Researcher: The target is the phosphocarrier protein NPr from Gammaproteobacteria.

Target sequence: MLKEVVRISNQHGIHARPAGVLAKACAQYQSRIEMIYEGKVIKGKSIMSILGAGIKGRGSLEIICSGSDEQEAMAKLKVLFADGFGFD

Starting minibinder: SPSMTRAEAKAELIRLLRALRRTTSPEERARIKARIEQVLVELMLLTVPERFESEEERRAIDRRWIRYVRAVMALAEVGDDDDIDLDLD

Computed backbone of the complex, before any changes:
Amino acid sequence: MLKEVVRISNQHGIHARPAGVLAKACAQYQSRIEMIYEGKVIKGKSIMSILGAGIKGRGSLEIICSGSDEQEAMAKLKVLFADGFGFD
Amino acid sequence: SPSMTRAEAKAELIRLLRALRRTTSPEERARIKARIEQVLVELMLLTVPERFESEEERRAIDRRWIRYVRAVMALAEVGDDDDIDLDLD
């Protein structure tokens, strides 16, 4: 199990298109991927969970990866959050 | 690699919703629901623009997509899908 806090660098947060990019990336891995945002538990592989969380920009969230490929999953997600999902 | 068109993504959603109606195993139903979410992500990435003319436009598109995703997932829970209309408009 890996736990890391990341900054949400994109200006408008995890709206429809970044949410899709995030869900698609999470789906590439066997690991269980969760995010904690303002006390909410988000399933990283579920587009409905991500969109329902209302993740705003300029904040932070915790990523939790558990599984055989947890290191690869965490590394990918850290890059996506750092790059702002190709937006902003 | 070849990309799915909007029409193909909508057809796949209908196929999966119908398959879910025929499926009673909780494990298989969960797998089909996960596949439905994957196709929704593909449809979203095909449909939502990378840039917006205004913040108001972005919010409107986001609200429409949240409603669409919720509506499709509600159909997946009920299993009544004989006349599925997946039009975003």

Modeller: All structures and binding effects discussed here are computed predictions, not experimental measurements.

Researcher: If we swap in Val41Met on the binder's second helix, does its hold on the target change?

Modeller: Yes, the predicted hold is far weaker. Valine sits against the target's Gly20, Lys24 and Ile47, whereas methionine reaches Ala23 and gives up Ile47. The longer side chain may fit poorly so close to the target's helix.

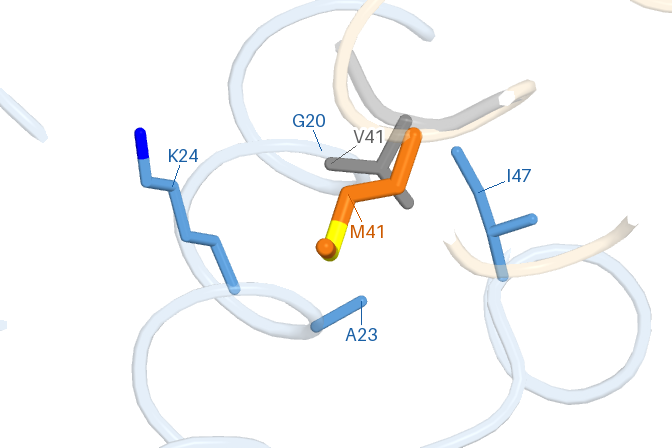
Val41Met beside target Gly20, Ala23, Lys24 and Ile47, with the old side chain gray, the new one orange and target residues blue. Only one of the repeated predictions is pictured each time, with dashes for its possible hydrogen bonds; the text counts only contacts that most of the models share.

Researcher: True or false: Val41Glu would cost the binder some binding.

Modeller: True, the predicted loss is large. Glutamate cannot be placed reliably, so its contacts are uncertain. A longer, charged side chain plausibly suits valine's snug site badly, even with target Lys24 nearby.

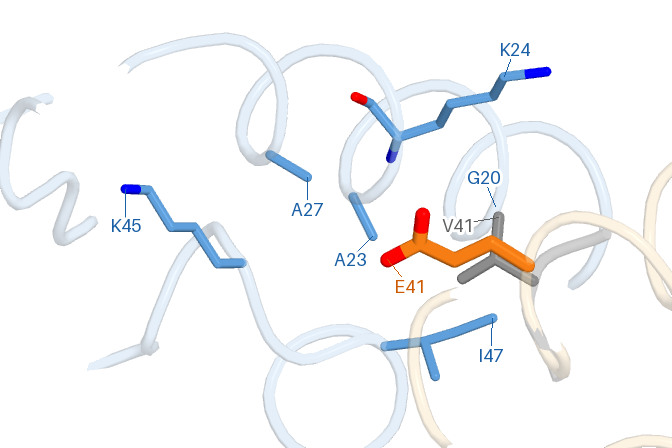
Val41Glu with target Gly20, Ala23, Lys24 and Ile47.

Researcher: Does Arg70His, on the binder's third helix, bind more tightly than the baseline?

Modeller: No, about as tightly in the prediction, so it is not kept. Arginine only grazes target Met48 and Gly52. Histidine rests against Met48, but binder Val48 loses target Ala16.

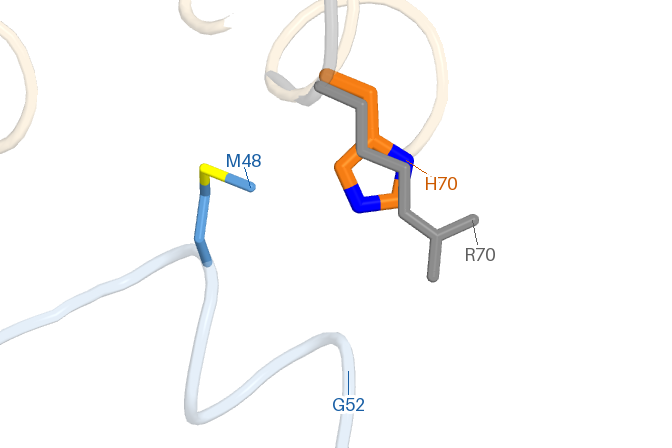
Arg70His near target Met48 and Gly52.

Researcher: Tell me whether Asp62Gly leaves binding better or worse.

Modeller: Worse, as modelled. This third-helix aspartate lies against target His15 and hydrogen-bonds to the backbone of Ala16, while glycine makes no lasting contact. Losing that anchor probably matters, and glycine may also loosen the helix.

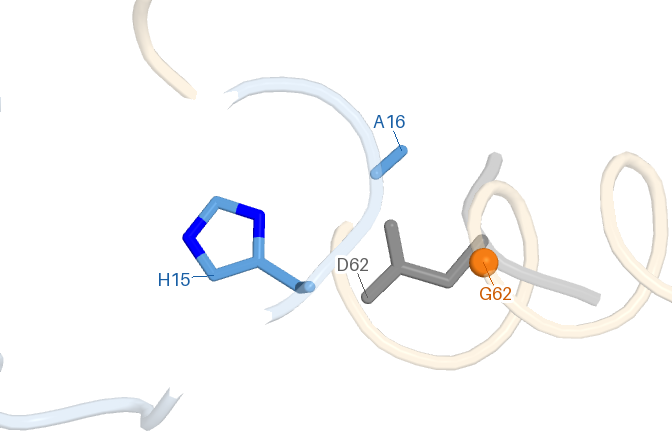
Asp62Gly beside target His15 and Ala16.

Researcher: How does Glu37Val fare against the baseline?

Modeller: It is predicted to fare far worse. From the second helix, glutamate hydrogen-bonds to target Ser46 and the backbone of Ile47 and Met48. A carboxylate suits such a helix start, where backbone NH groups are exposed. Valine cannot accept those bonds and finds no stable contact.

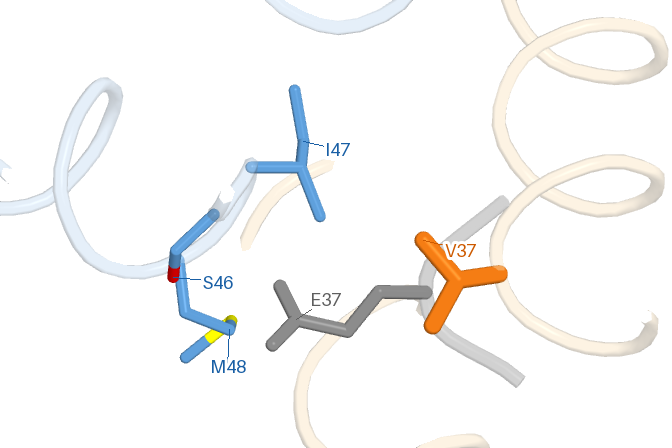
Glu37Val with target Ser46, Ile47 and Met48.

Researcher: If we put in Val69Ile, does the binder hold on any differently?

Modeller: Not really; the computed hold is similar, and valine stays. Isoleucine keeps this third-helix position against target Met48 and adds Ile47. The hydrophobic patch seems to accept the extra carbon without rewarding it.

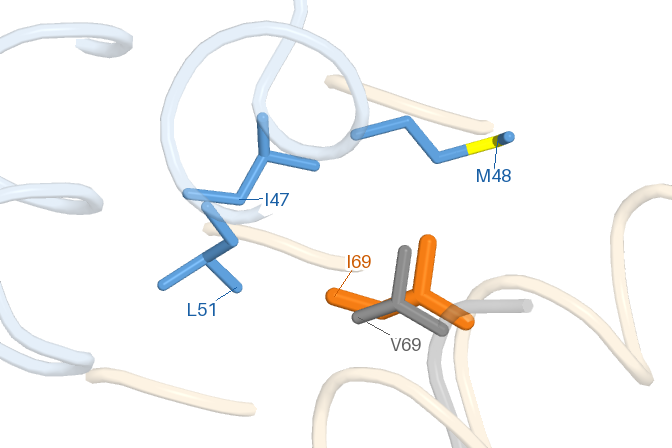
Val69Ile near target Ile47, Met48 and Leu51.

Researcher: True or false: Val41Ser would cost some binding.

Modeller: False; predicted binding is retained, though the baseline stays. Serine only brushes target Gly20, Ala23 and Ile47, but binder Gln38, Glu42 and Leu45 gain contacts that may compensate. Being small may matter more here than being hydrophobic.

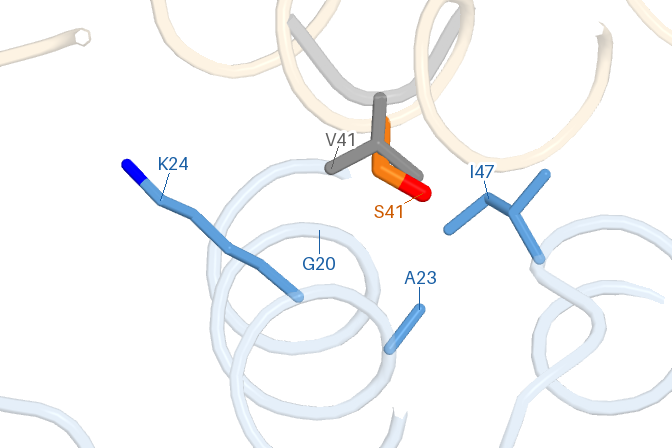
Val41Ser beside target Gly20, Ala23, Lys24 and Ile47.

Researcher: Does the Met44Phe variant bind more tightly than the baseline?

Modeller: No, less tightly by prediction. This second-helix methionine lies against target Ala16 and Ile47. Phenylalanine keeps both and adds Gly20, but binder Glu37 loses its bond to the target's Met48 backbone. The rigid ring may disturb the neighbouring fit.

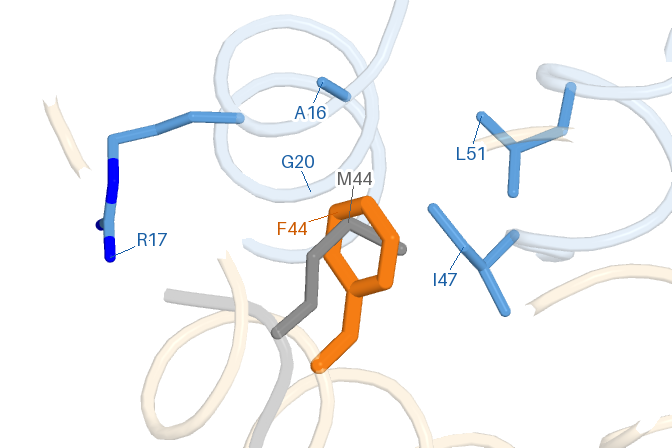
Met44Phe with target Ala16, Gly20 and Ile47.

Researcher: Tell me whether Met44Tyr makes binding better or worse.

Modeller: Worse, in the prediction. Tyrosine adds a hydrogen bond to the target's Ala16 backbone and contacts with its Gly20 and Leu51. However, binder Glu37 loses all its hydrogen bonds to the target, suggesting again that a ring here compromises a more valuable interaction.

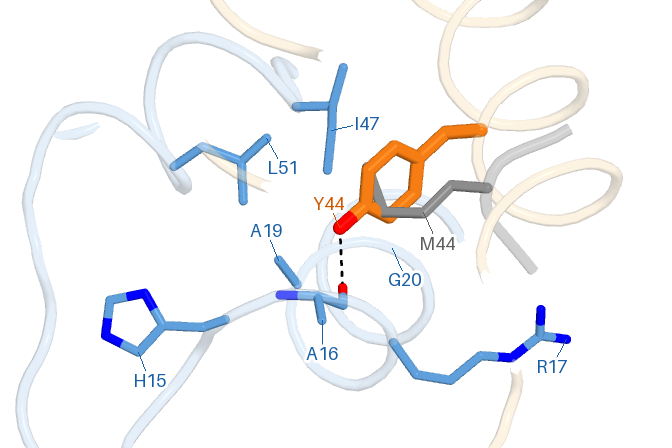
Met44Tyr among target Ala16, Gly20, Ile47 and Leu51.

Researcher: Briefly, how does Leu45Thr compare with the baseline?

Modeller: Its predicted binding is worse. Leucine, late in the second helix, covers target Arg17 and Gly20 and makes a backbone hydrogen bond to Arg17. Threonine hardly reaches that arginine. It is probably too short, and its branching is less suited to a helix.

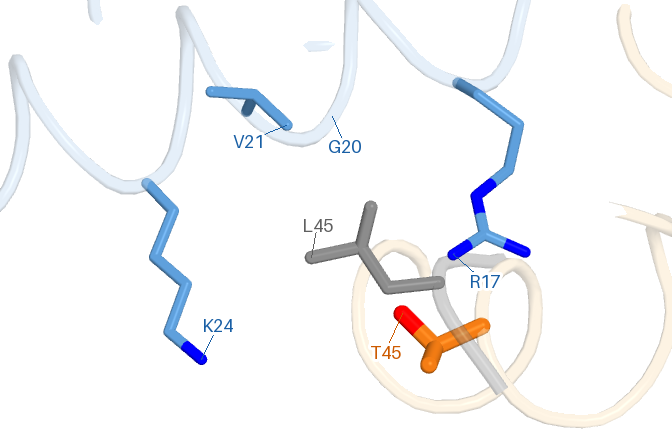
Leu45Thr near target Arg17, Gly20, Val21 and Lys24.

Researcher: If we swap in Arg70Pro, does the hold change?

Modeller: Yes, it is predicted to hold on better, and this becomes the baseline. Like arginine, proline only skims target Met48, so its own contacts do not explain the gain. Binder Asp62 gains a hydrogen bond to target His15, and binder Trp65 meets target Ala16 as binder Val48 leaves it. Proline often bends helices, so the benefit may be indirect.

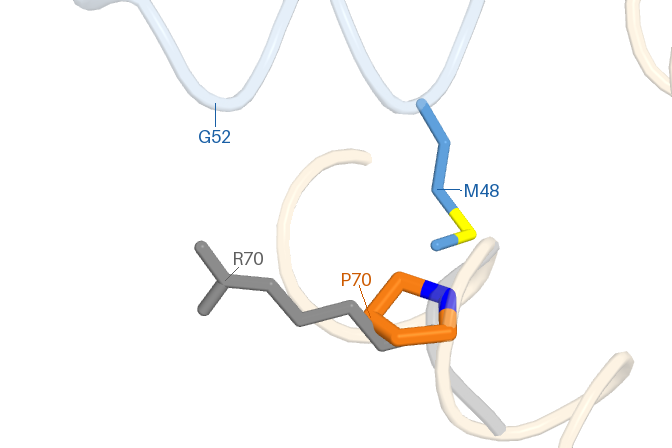
Arg70Pro beside target Met48 and Gly52.

Researcher: True or false: adding Leu45Tyr to that baseline would cost binding.

Modeller: True, much of the predicted binding is lost. Tyrosine retains the backbone bond to target Arg17 and reaches Val21 and Lys24, even bonding to Val21's backbone. But it leaves target Gly20, and binder Glu50 stops packing against target Arg17. The ring may be too bulky to sit where leucine does.

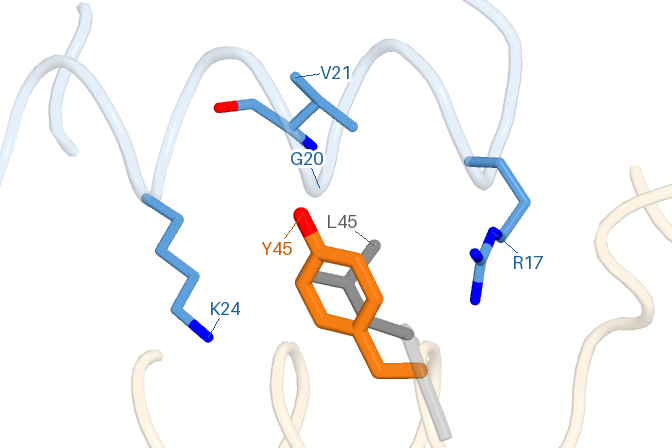
Leu45Tyr with target Arg17, Gly20, Val21 and Lys24.

Researcher: Does Leu45Ser bind more tightly than the baseline?

Modeller: No, far less tightly, as modelled. Serine loses the backbone bond to target Arg17 and the contact with Gly20, keeping only a glancing touch on the arginine. It seems too small and polar to replace leucine.

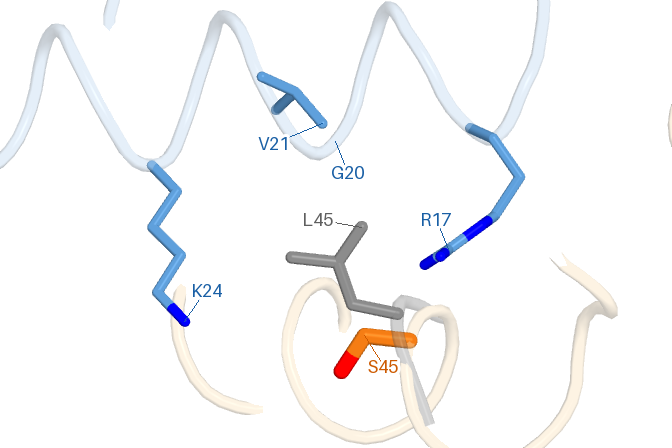
Leu45Ser beside target Arg17, Gly20, Val21 and Lys24.

Researcher: Tell me whether Glu37Ile leaves binding better or worse.

Modeller: Far worse, by prediction. Isoleucine merely grazes target Lys45, and the hydrogen bonds to Ser46 and the backbone of Ile47 and Met48 disappear. As with valine, the likely problem is a hydrocarbon facing groups that need a polar partner.

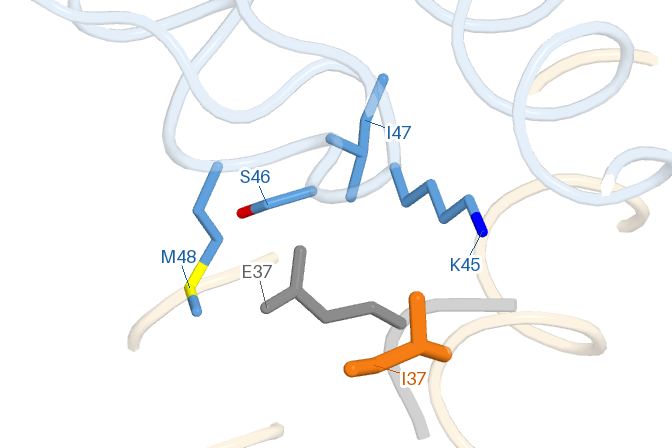
Glu37Ile near target Lys45, Ser46, Ile47 and Met48.

Researcher: In short, how does Met44Leu fare?

Modeller: It fares better in the prediction and joins Arg70Pro in the baseline. Leucine keeps target Ala16 but lets go of Ile47, which binder Val69 picks up, while binder Leu45 gains target Lys24. A compact aliphatic side chain may let its neighbours settle more favorably.

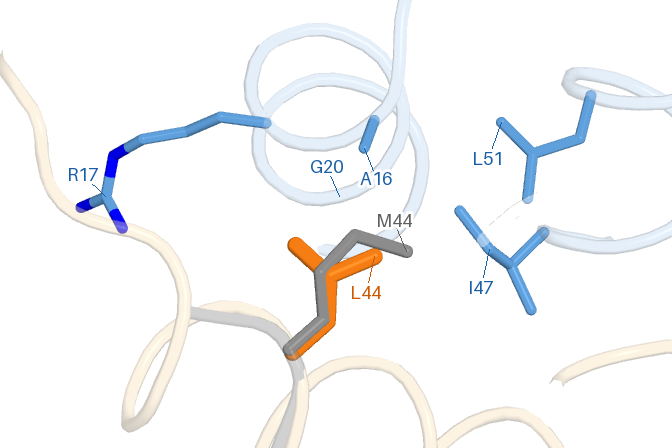
Met44Leu with target Ala16, Gly20 and Ile47.

Researcher: If we now introduce Val41Leu, does the binder hold on differently?

Modeller: Yes, its modelled hold weakens. Leucine keeps valine's contacts and adds target Ala23, but binder Leu45 loses its packing against target Arg17, and binder Val69 loses target Ile47. Crowding would fit the other results at this position.

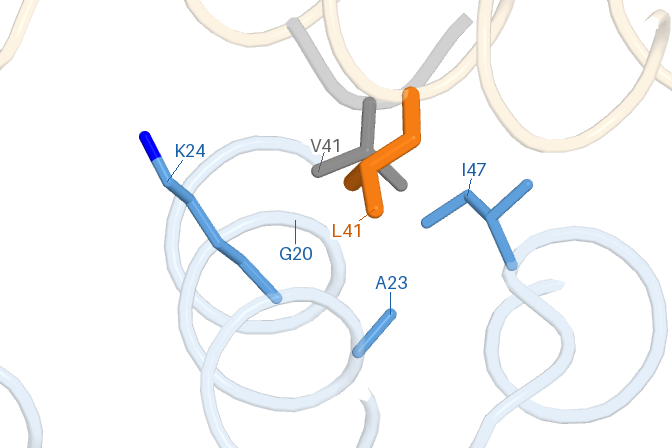
Val41Leu among target Gly20, Ala23, Lys24 and Ile47.

Researcher: True or false: Arg58Asn would cost some binding.

Modeller: False; computed binding is about equal, and arginine stays. From the third helix it leans on target His12 and His15, whereas asparagine hydrogen-bonds to His15. Binder Asp62 loses its own bond to that histidine, so gains and losses may cancel.

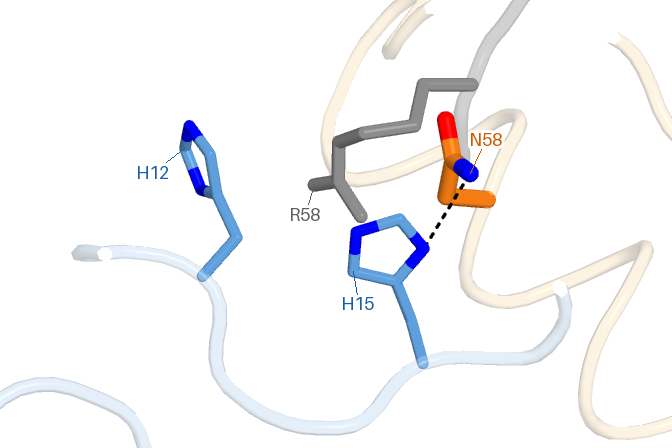
Arg58Asn beside target His12 and His15.

Researcher: Does Glu37Gln bind more tightly than the baseline?

Modeller: No, about as tightly in the prediction, so glutamate stays. Glutamine preserves the bonds to target Ser46 and the backbone of Ile47 and Met48. This suggests that hydrogen bonding matters more here than negative charge.

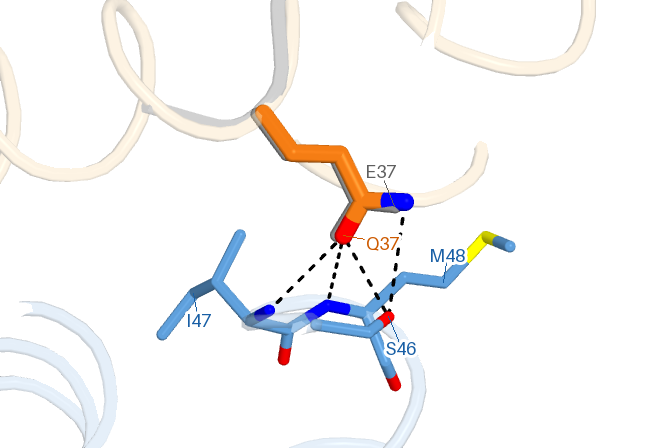
Glu37Gln with target Ser46, Ile47 and Met48.

Researcher: Which design comes out best overall?

Modeller: Met44Leu/Arg70Pro, which is predicted to bind better than the start and has a confidently modelled interface.

Its sequence: SPSMTRAEAKAELIRLLRALRRTTSPEERARIKARIEQVLVELLLLTVPERFESEEERRAIDRRWIRYVPAVMALAEVGDDDDIDLDLD

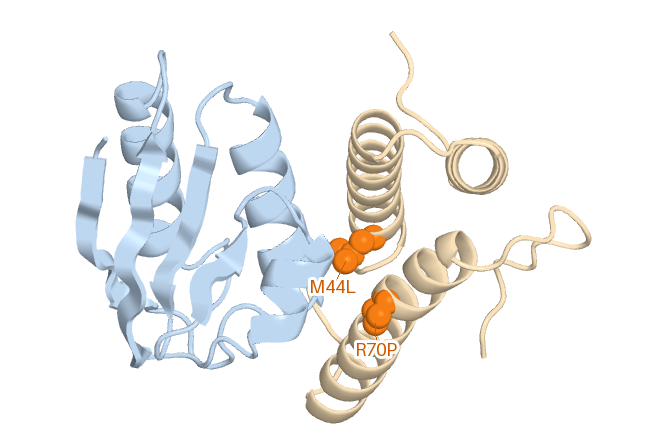
The final complex, with the target pale blue, the binder pale orange and the Met44Leu/Arg70Pro side chains as orange spheres.

Researcher: What does this target want from a binder?

Modeller: The predictions favor polar anchors around a closely fitted aliphatic centre. Binder position 37 needs a hydrogen-bond acceptor, glutamate or glutamine, for target Ser46 and the adjoining backbone. Binder Asp62 anchors at target His15 and Ala16. Between the anchors, the binder does best with a small residue at 41, valine or serine, and leucines at 44 and 45.

Valine or isoleucine at binder position 69 covers target Met48, and proline at 70 helps, perhaps indirectly. Binder Glu42 and Glu50 form salt bridges with target Lys24 and Arg17 respectively, though no variant tests them.

In the binder, the predictions disfavor branched hydrophobic residues at 37, longer side chains at 41, aromatic rings at 44 or 45, small polar residues at 45 and glycine at 62. Extra contacts seem to offer little when they disturb those already in place.